# Changes to a nanobody designed against a DUF2867 domain protein

The target was a DUF2867 domain-containing protein from Rhodoblastus.

Target sequence: MGRLQGNRAVCVAPPAACGAALPGHDFADCYEIAVAPDLDAPEAVRRIFANPPRWAAMLMDLRDALVGPFGLKPAPSTGFPVISERPDEVVLGFDDTHLDFRIVARVAGGRATLTTLVRRHNIWGRLYLAAVTPFHRRIARAFAERMA

Starting nanobody, numbered sequentially along the chain: QVQLQESGGGLVAAGGSLRLSCAASGNTRFLNDMGWYRQAPGKERELVASIRSGGNTYYADSVKGRFTISRDNAKNTVYLAMASLKPEDTAVYYCAAAVTFRIRSGPLRAEEYDYWGQGTQVTVSS

A model of the two together, with the target as the first chain:
């Protein structure tokens, strides 16, 4: 299944329904892209992770290397377990000492959205999110485009 | 729940070839990384080869050029074509699969695989 030609992800307001995936979140963003009308959310998610961008993979490896030596129990450092699934929505994520994280993939009406939700617990979670935010936008857009 | 069924093991003379298959069944919709590990008696389990659903592959140095991993996503099956077999390749070969999504530049660590097969014996005689 190939990506639609000339198709770019755009930043949009997160769908209201996504908030249930992480009540009390203090950060959200969302990217939307046109997709084939018969795409379901599990397939959209598989596309994201089938061939992740090399630079995104290197950033995740760097994160794993940085948090490990501090004796912190890493959240699944490179893993995103499925929390819930249905044909129109898959939620991935983890809870960590410093922050909780959710990725919500939704598909409907020939459109797909990829929403990131974060709930920060402490100053270290805030510092972490601030440091990664510029890279997050690039990653989230790239992942959203992979759903097409 | 994913079940992995290995086949294709056996006894082969040095220099010979075998092809292992591993079919995944059950809830395979989130199946991503698959791979082959091996364990010789008295040794630790080691990665032989792995492959992502998108086709990216990784090989242990000891098997590069001799083994080829491939997968058929429609059948949820991964294959290991083994050529130029050596007595050192004698081991139980295990199929492994992950359904937890990961973003990694290299192969997964063994503990990151969620499901393992029962193993199939490969014996290479002198």
């Amino acid at each position: 299944m190939g990506r639609l030609q000339g198709n770019r992800a755009v930043c949009v307001a997160p769908p209201a329904a996504c908030g249930a995936a992480l009540p009390g979140h203090d950060f959200a963003d969302c990217y939307e892209i046109a997709v084939a009308p018969d795409l379901d959310a599990p397939e959209a998610v598989r596309r994201i992770f089938a061939n992740p961008p090399r630079w995104a993979a290197m950033l995740m490896d760097l994160r794993d290397a940085l948090v490990g030596p501090f004796g912190l129990k890493p959240a699944p450092s490179t893993g995103f377990p499925v929390i819930s699934e249905r044909p129109d929505e898959v939620v991935l994520g983890f809870d960590d000492t410093h922050l909780d994280f959710r990725i919500v993939a939704r598909v409907a009406g020939g459109r797909a959205t990829l929403t990131t939700l974060v709930r920060r617990h402490n100053i270290w979670g805030r510092l972490y999110l601030a440091a990664v935010t510029p890279f997050h936008r690039r990653i989230a857009r790239a992942f959203a485009e992979r759903m097409a | 729940q994913v079940q992995l069924q290995e086949s294709g093991g056996g006894l082969v003379a040095a220099g010979g070839s075998l092809r292992l298959s591993c079919a995944a069944s059950g809830n395979t919709r989130f199946l991503n990384d698959m791979g082959w590990y091996r364990q010789a008696p008295g040794k630790e389990r080691e990665l032989v080869a792995s492959i992502r659903s998108g086709g990216n592959t990784y090989y242990a140095d000891s098997v590069k050029g001799r083994f080829t991993i491939s997968r058929d996503n429609a059948k949820n099956t991964v294959y290991l074509a083994m050529a130029s077999l050596k007595p050192e390749d004698t081991a139980v070969y295990y199929c492994a699969a992950a359904v937890t999504f990961r973003i990694r530049s290299g192969p997964l660590r063994a503990e990151e695989y969620d499901y393992w097969g029962q193993g199939t014996q490969v014996t290479v005689s002198s």

All structures and outcomes here were computed, so every shift in binding is a prediction that no experiment has checked.

Trial 1. G54L in CDR2 and S105H in CDR3 together ranked worse than the starting design. The backbone of G54 had hydrogen-bonded to target N51, whereas leucine only rested against A50 and N51. S105 had held target D61 through both its backbone and its hydroxyl. Histidine gave that up to lie against target R54 and A57 and bond to the R54 backbone. Either lost anchor could explain the result, and the start remained the incumbent.

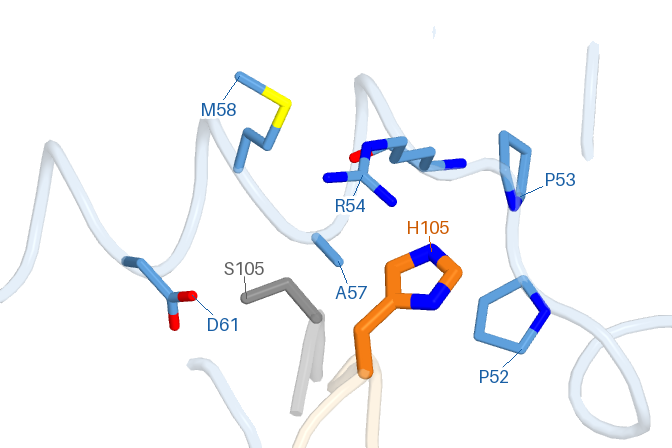
S105H near target R54, A57 and D61, with the old side chain in gray, the new one in orange and target residues in blue. Each close-up shows one of several predicted models, with close polar atoms joined by dashes; the description keeps to bonds found in a majority of the models.

Trial 2. S53R, in CDR2, left predicted binding about the same and was not kept. Serine had only grazed target A50. Arginine lay against target R46, bringing two positive charges together. Binder G54 gained a backbone hydrogen bond with A50 and N56 settled against target N51, but F101 lost touch with R46. The gains and costs may simply have cancelled.

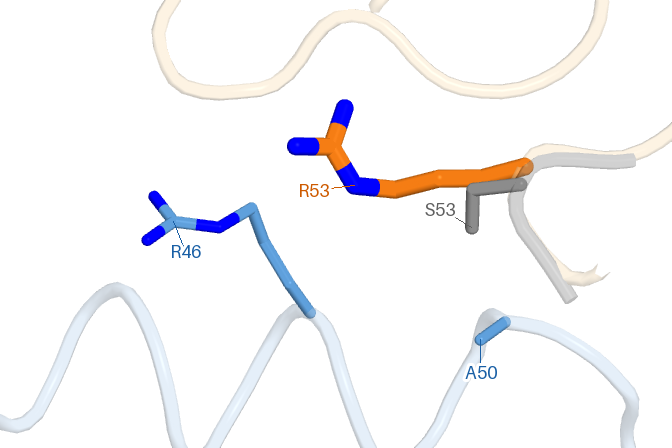
S53R with target R46 and A50.

Trial 3. With R104Q in CDR3, the calculation showed no real preference, and the incumbent stayed. Arginine had formed salt bridges with D61 and D64 on a target helix and a hydrogen bond to T78. Glutamine merely brushed A57 and D61. The salt bridges were apparently worth little, perhaps because exposed charges are already well satisfied by water.

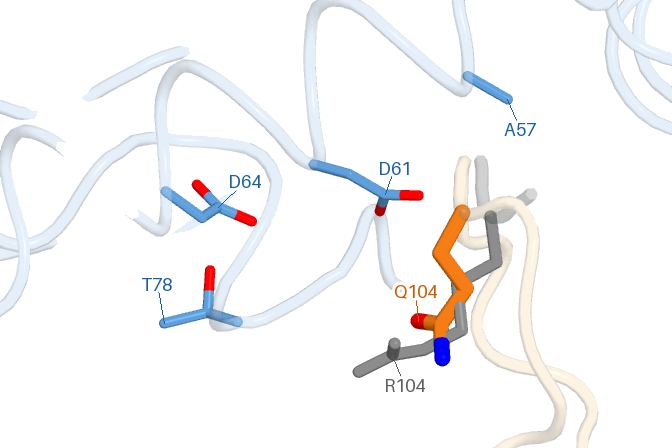
R104Q with target A57, D61, D64 and T78.

Trial 4. The CDR1 change R29K was predicted to bind more weakly. Arginine had lain across target P42 and E85, forming a salt bridge with E85 and a backbone hydrogen bond to R46. Lysine kept P42 but paired with D40 instead. Contacts also shifted in CDR2, and binder T100 slid from target G79 and P81 to T78. Positive charge alone was evidently insufficient, which suggests that arginine's reach and flat guanidinium group mattered.

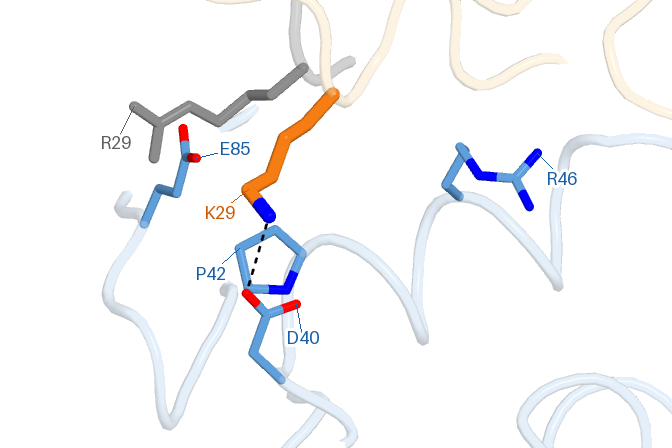
R29K with target D40, P42, R46 and E85.

Trial 5. G106L, in CDR3, gave a predicted gain and became the incumbent. Glycine had scarcely reached target D61, and leucine made no lasting contact with the target. Elsewhere, binder R52 and the G54 backbone engaged target A50, while N56 lost its bond to N51 and I103 left A57. These contacts offer no clear explanation, though replacing a flexible glycine may have steadied the loop.

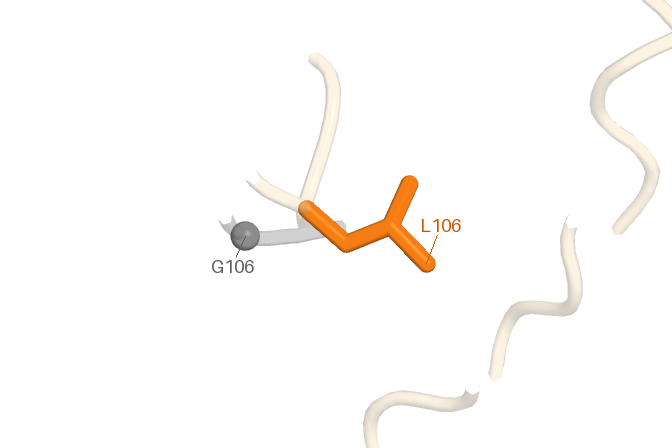
G106L, with no target residue near enough to be drawn.

Trial 6. F30N in CDR1 with T100V in CDR3 ranked level with the incumbent, and neither was carried forward. F30 had covered a largely nonpolar patch formed by target P42, V82, E85 and V90. Asparagine exchanged that for a hydrogen bond to E85. Valine, which is shaped like threonine, sat on the same target loop at G79, F80 and P81. Losing the ring was surprisingly well tolerated, although the new bond or the valine could have masked a cost.

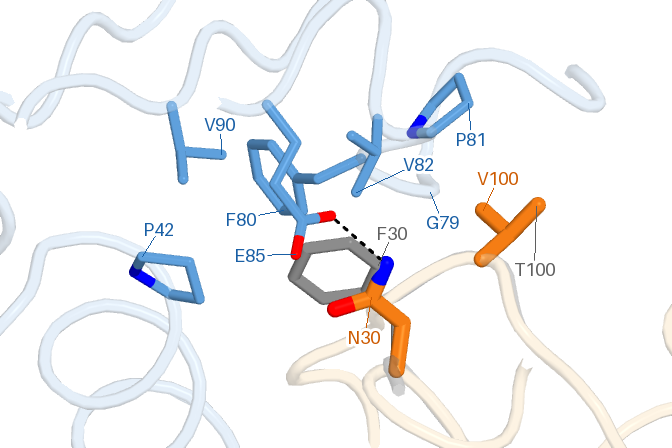
T100V and F30N with target P42, G79, F80, P81, V82, E85 and V90.

Trial 7. When N27Y in CDR1 was combined with R104Q, the modelled interface improved, and this design became the incumbent. N27 had made no stable contact, but the longer tyrosine reached target E85 and hydrogen-bonded to it. R104 by now bridged only to target D64. Glutamine hydrogen-bonded to D64 and the T78 backbone and fitted against M60 and T78. Its neutral showing in trial 3 makes it tempting to credit the tyrosine, but glutamine sat more snugly this time, so both may have contributed.

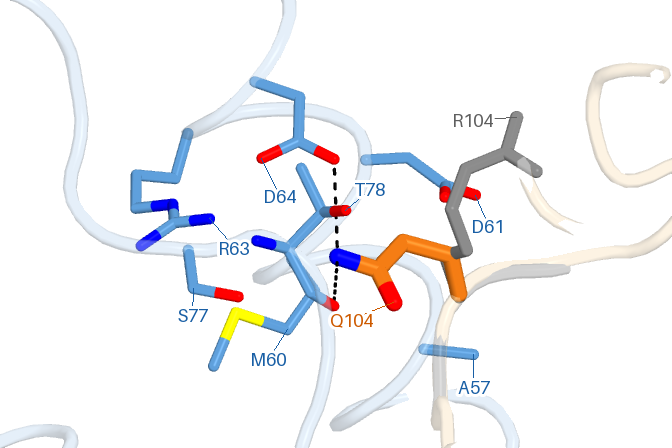
R104Q among target residues including M60, D61, D64 and T78.

Trial 8. G54Y with the CDR3 change E112P was strongly disfavored, and the variant could not be placed reliably on the target. In the incumbent, G54 made a backbone hydrogen bond with target A50, and E112 bonded to T78. A large ring might not fit where the two backbones came so close. Proline, for its part, could not make the glutamate's bond and might have bent CDR3. Without a trustworthy structure, both explanations remained guesses.

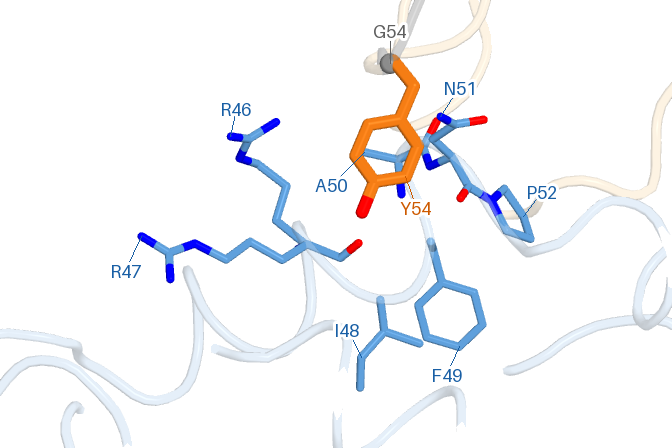
G54Y, with the variant overlaid on the earlier design's pose, near target residues R46 through P52.

Trial 9. A predicted loss followed R29F and S53N. In this incumbent, R29 lay on target P42 and formed its salt bridge with D40. Phenylalanine did neither and only skimmed R46. Asparagine at 53 made firmer contact with target A50 than serine had, but binder R52 lost its own contact there. Removing the arginine seems the likelier cause, given trial 4, although the pair was not separated.

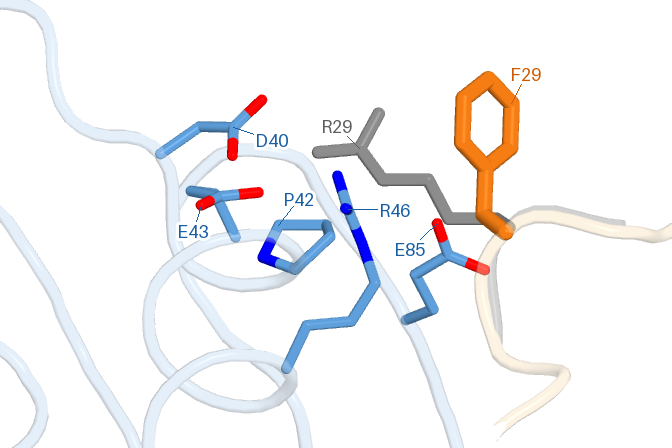
R29F with target D40, P42, E43, R46 and E85.

Trial 10. S53N with G54E ranked far worse, again without a dependable bound structure. S53 had been only lightly in touch with target R46 and A50, while G54 had bonded to the A50 backbone. Since the trial 9 variant had still docked with N53, suspicion falls on the glutamate. Leucine, tyrosine and glutamate at 54 had all appeared in losing designs, consistent with a need for glycine, but each had come with a second change.

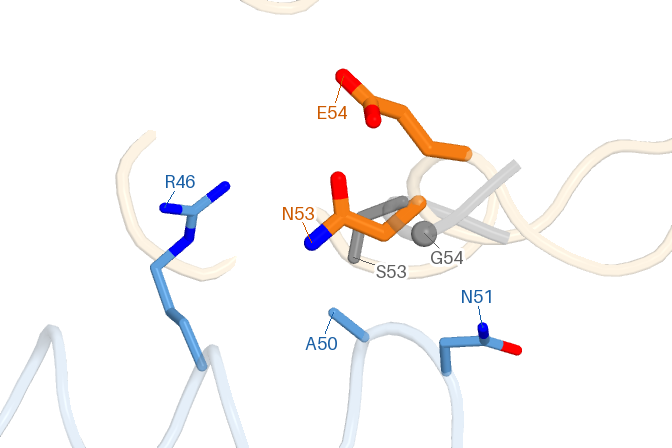
S53N and G54E with target R46, A50 and N51.

Trial 11. N32L, alone in CDR1, was predicted to bind much more weakly. Asparagine had both touched target F49 and hydrogen-bonded to its backbone. Leucine, of similar size, kept the touch but could not make the bond. Binder Q104 also lost its bond to the target T78 backbone. Leucine probably covered a polar backbone group while leaving it without a partner, a cost that nonpolar contact could not repay.

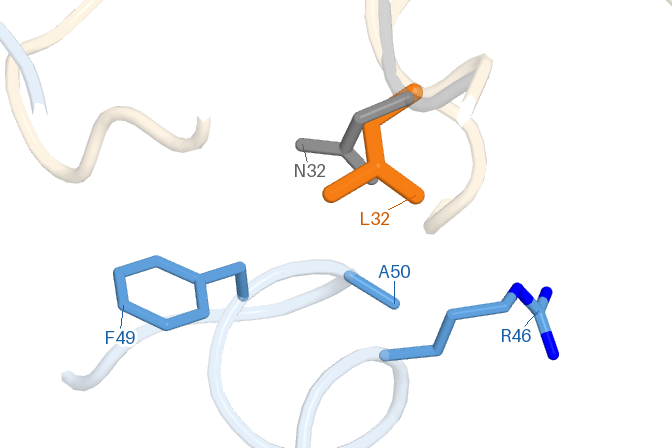
N32L with target R46, F49 and A50.

Trial 12. The calculation favored S53R with the CDR3 change V99T, making this the new incumbent. Where serine had hardly reached target R46 and A50, arginine lay against both, despite sharing the charge of R46. Neither valine nor threonine at 99 made persistent contact with the target. Binder Q104 drew closer to target D64, and R29 released D40. Because S53R had been neutral in trial 2, the gain could reflect the altered background, an indirect effect of T99 on the loop, or both.

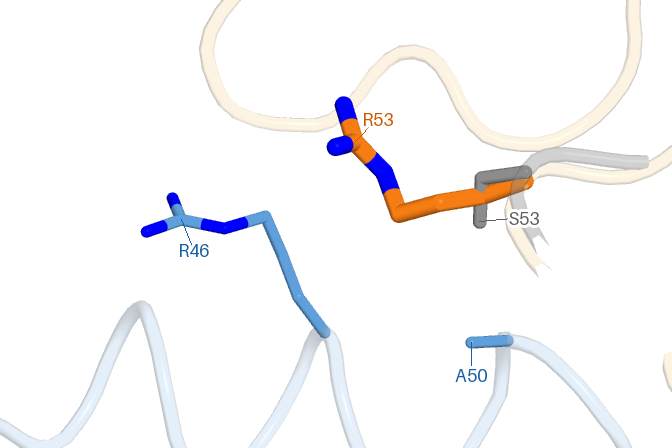
S53R beside target R46 and A50.

Trial 13. With R52F in CDR2, the modelled interface deteriorated sharply. Arginine had rested on target A50, whereas phenylalanine only just reached F49. The effects spread to CDR1, where binder N32 lost its hold on F49, including the backbone bond, and R29 traded target E85 for D40. R52 may therefore have helped to position its neighbors, mattering more than its modest direct contact suggested.

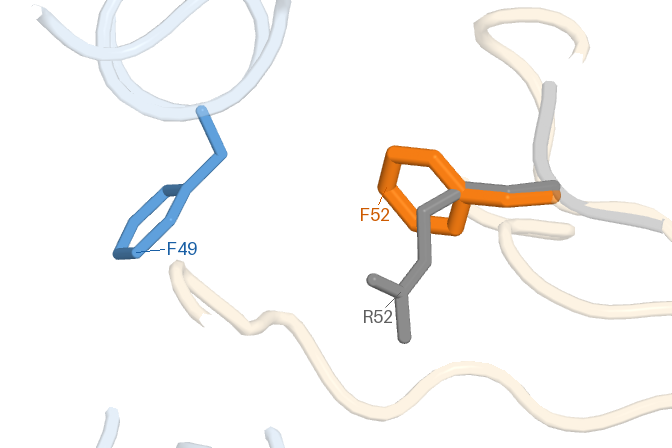
R52F near target F49, with the old binder overlaid on the new pose.

Trial 14. R29L together with E112S brought a large predicted loss. R29 had been back across target P42 and E85, with its E85 salt bridge and its backbone bond to R46. Leucine made only glancing contact with these residues. Serine at 112 lost the hydrogen bond to target T78, probably being too short, and just brushed P76 and S77. Binder N32, R52 and T100 also shed contacts. Each change removed a polar anchor, so either could have been responsible.

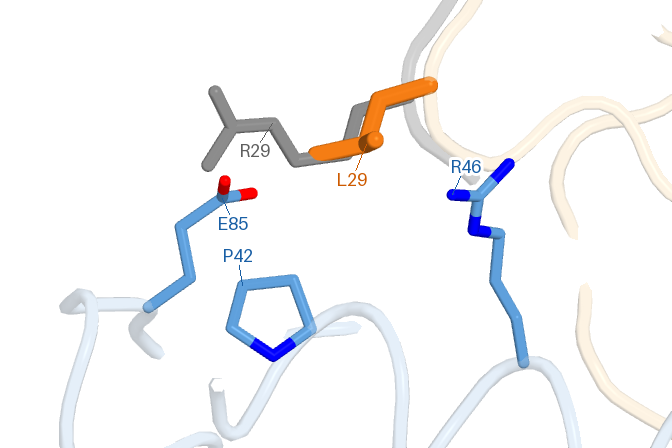
R29L with target P42, R46 and E85.

Trial 15. R29L paired with R53N was also heavily disfavored. Leucine touched target E85 but could not pair with its charge, and the P42 and R46 contacts were gone. Asparagine at 53 stayed on target A50 and replaced the like-charge encounter with a hydrogen bond to the R46 backbone. That looked sensible locally, but binder N32 came away from target F49 and R52 from A50. The leucine shared with trial 14 is the natural suspect, though it was never tested alone.

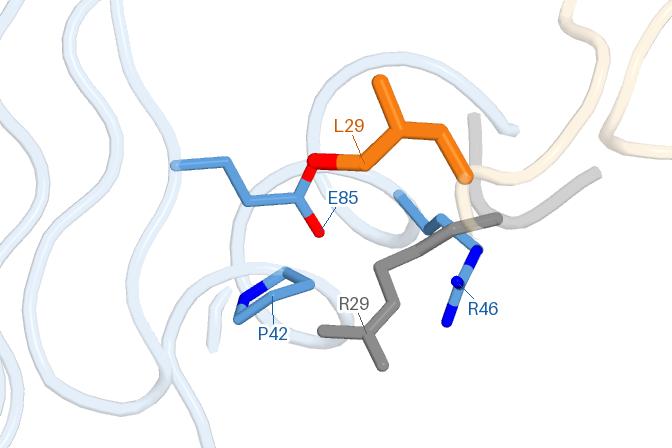
R29L beside target P42, R46 and E85.

The best design overall was the one from trial 12, carrying N27Y, S53R, V99T, R104Q and G106L. It ranked far better than the start, and its interface was modelled with confidence.

Final nanobody: QVQLQESGGGLVAAGGSLRLSCAASGYTRFLNDMGWYRQAPGKERELVASIRRGGNTYYADSVKGRFTISRDNAKNTVYLAMASLKPEDTAVYYCAAATTFRIQSLPLRAEEYDYWGQGTQVTVSS

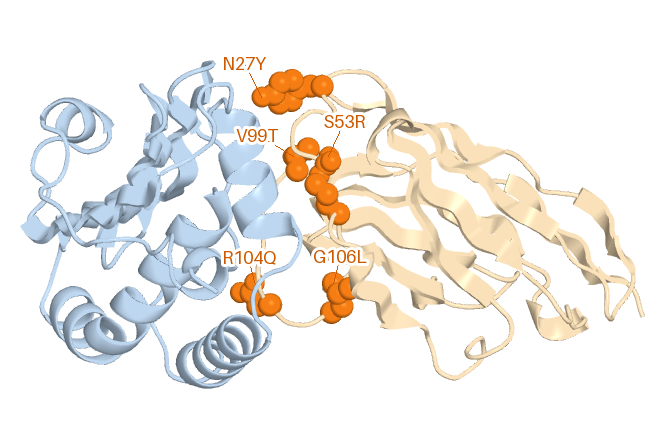
The final complex, with the target in pale blue, the binder in pale orange and the side chains that differ from the start as orange spheres.

For this target, the predictions favored a nonpolar core ringed by well-placed polar groups. In CDR3, F101 sat among target V45, F49, V82 and L92 and bonded to the F80 backbone, while I103 met F49, P52, A56, M60 and F143. Neither was varied, so their importance is inferred from structure. Around them, the favored design used Q104 and S105 to hydrogen-bond to target D64 and D61, and R102, Q104 and E112 to hold T78. Binder position 104 did not need a positive charge.

The clearest predicted preferences were for arginine at binder position 29, near target P42 and the acidic E85 or D40, asparagine at 32 for the F49 backbone, and arginine at 52 beside A50. Glycine at 54 and leucine at 106 were also favored, the former on less direct evidence. Y27 and R53 belonged to winning pairs, while positions 30 and 100 appeared tolerant. The calculations argued against putting hydrophobic side chains at 29, 32 or 52, crowding position 54, or giving up a hydrogen bond to the target backbone for nonpolar contact alone.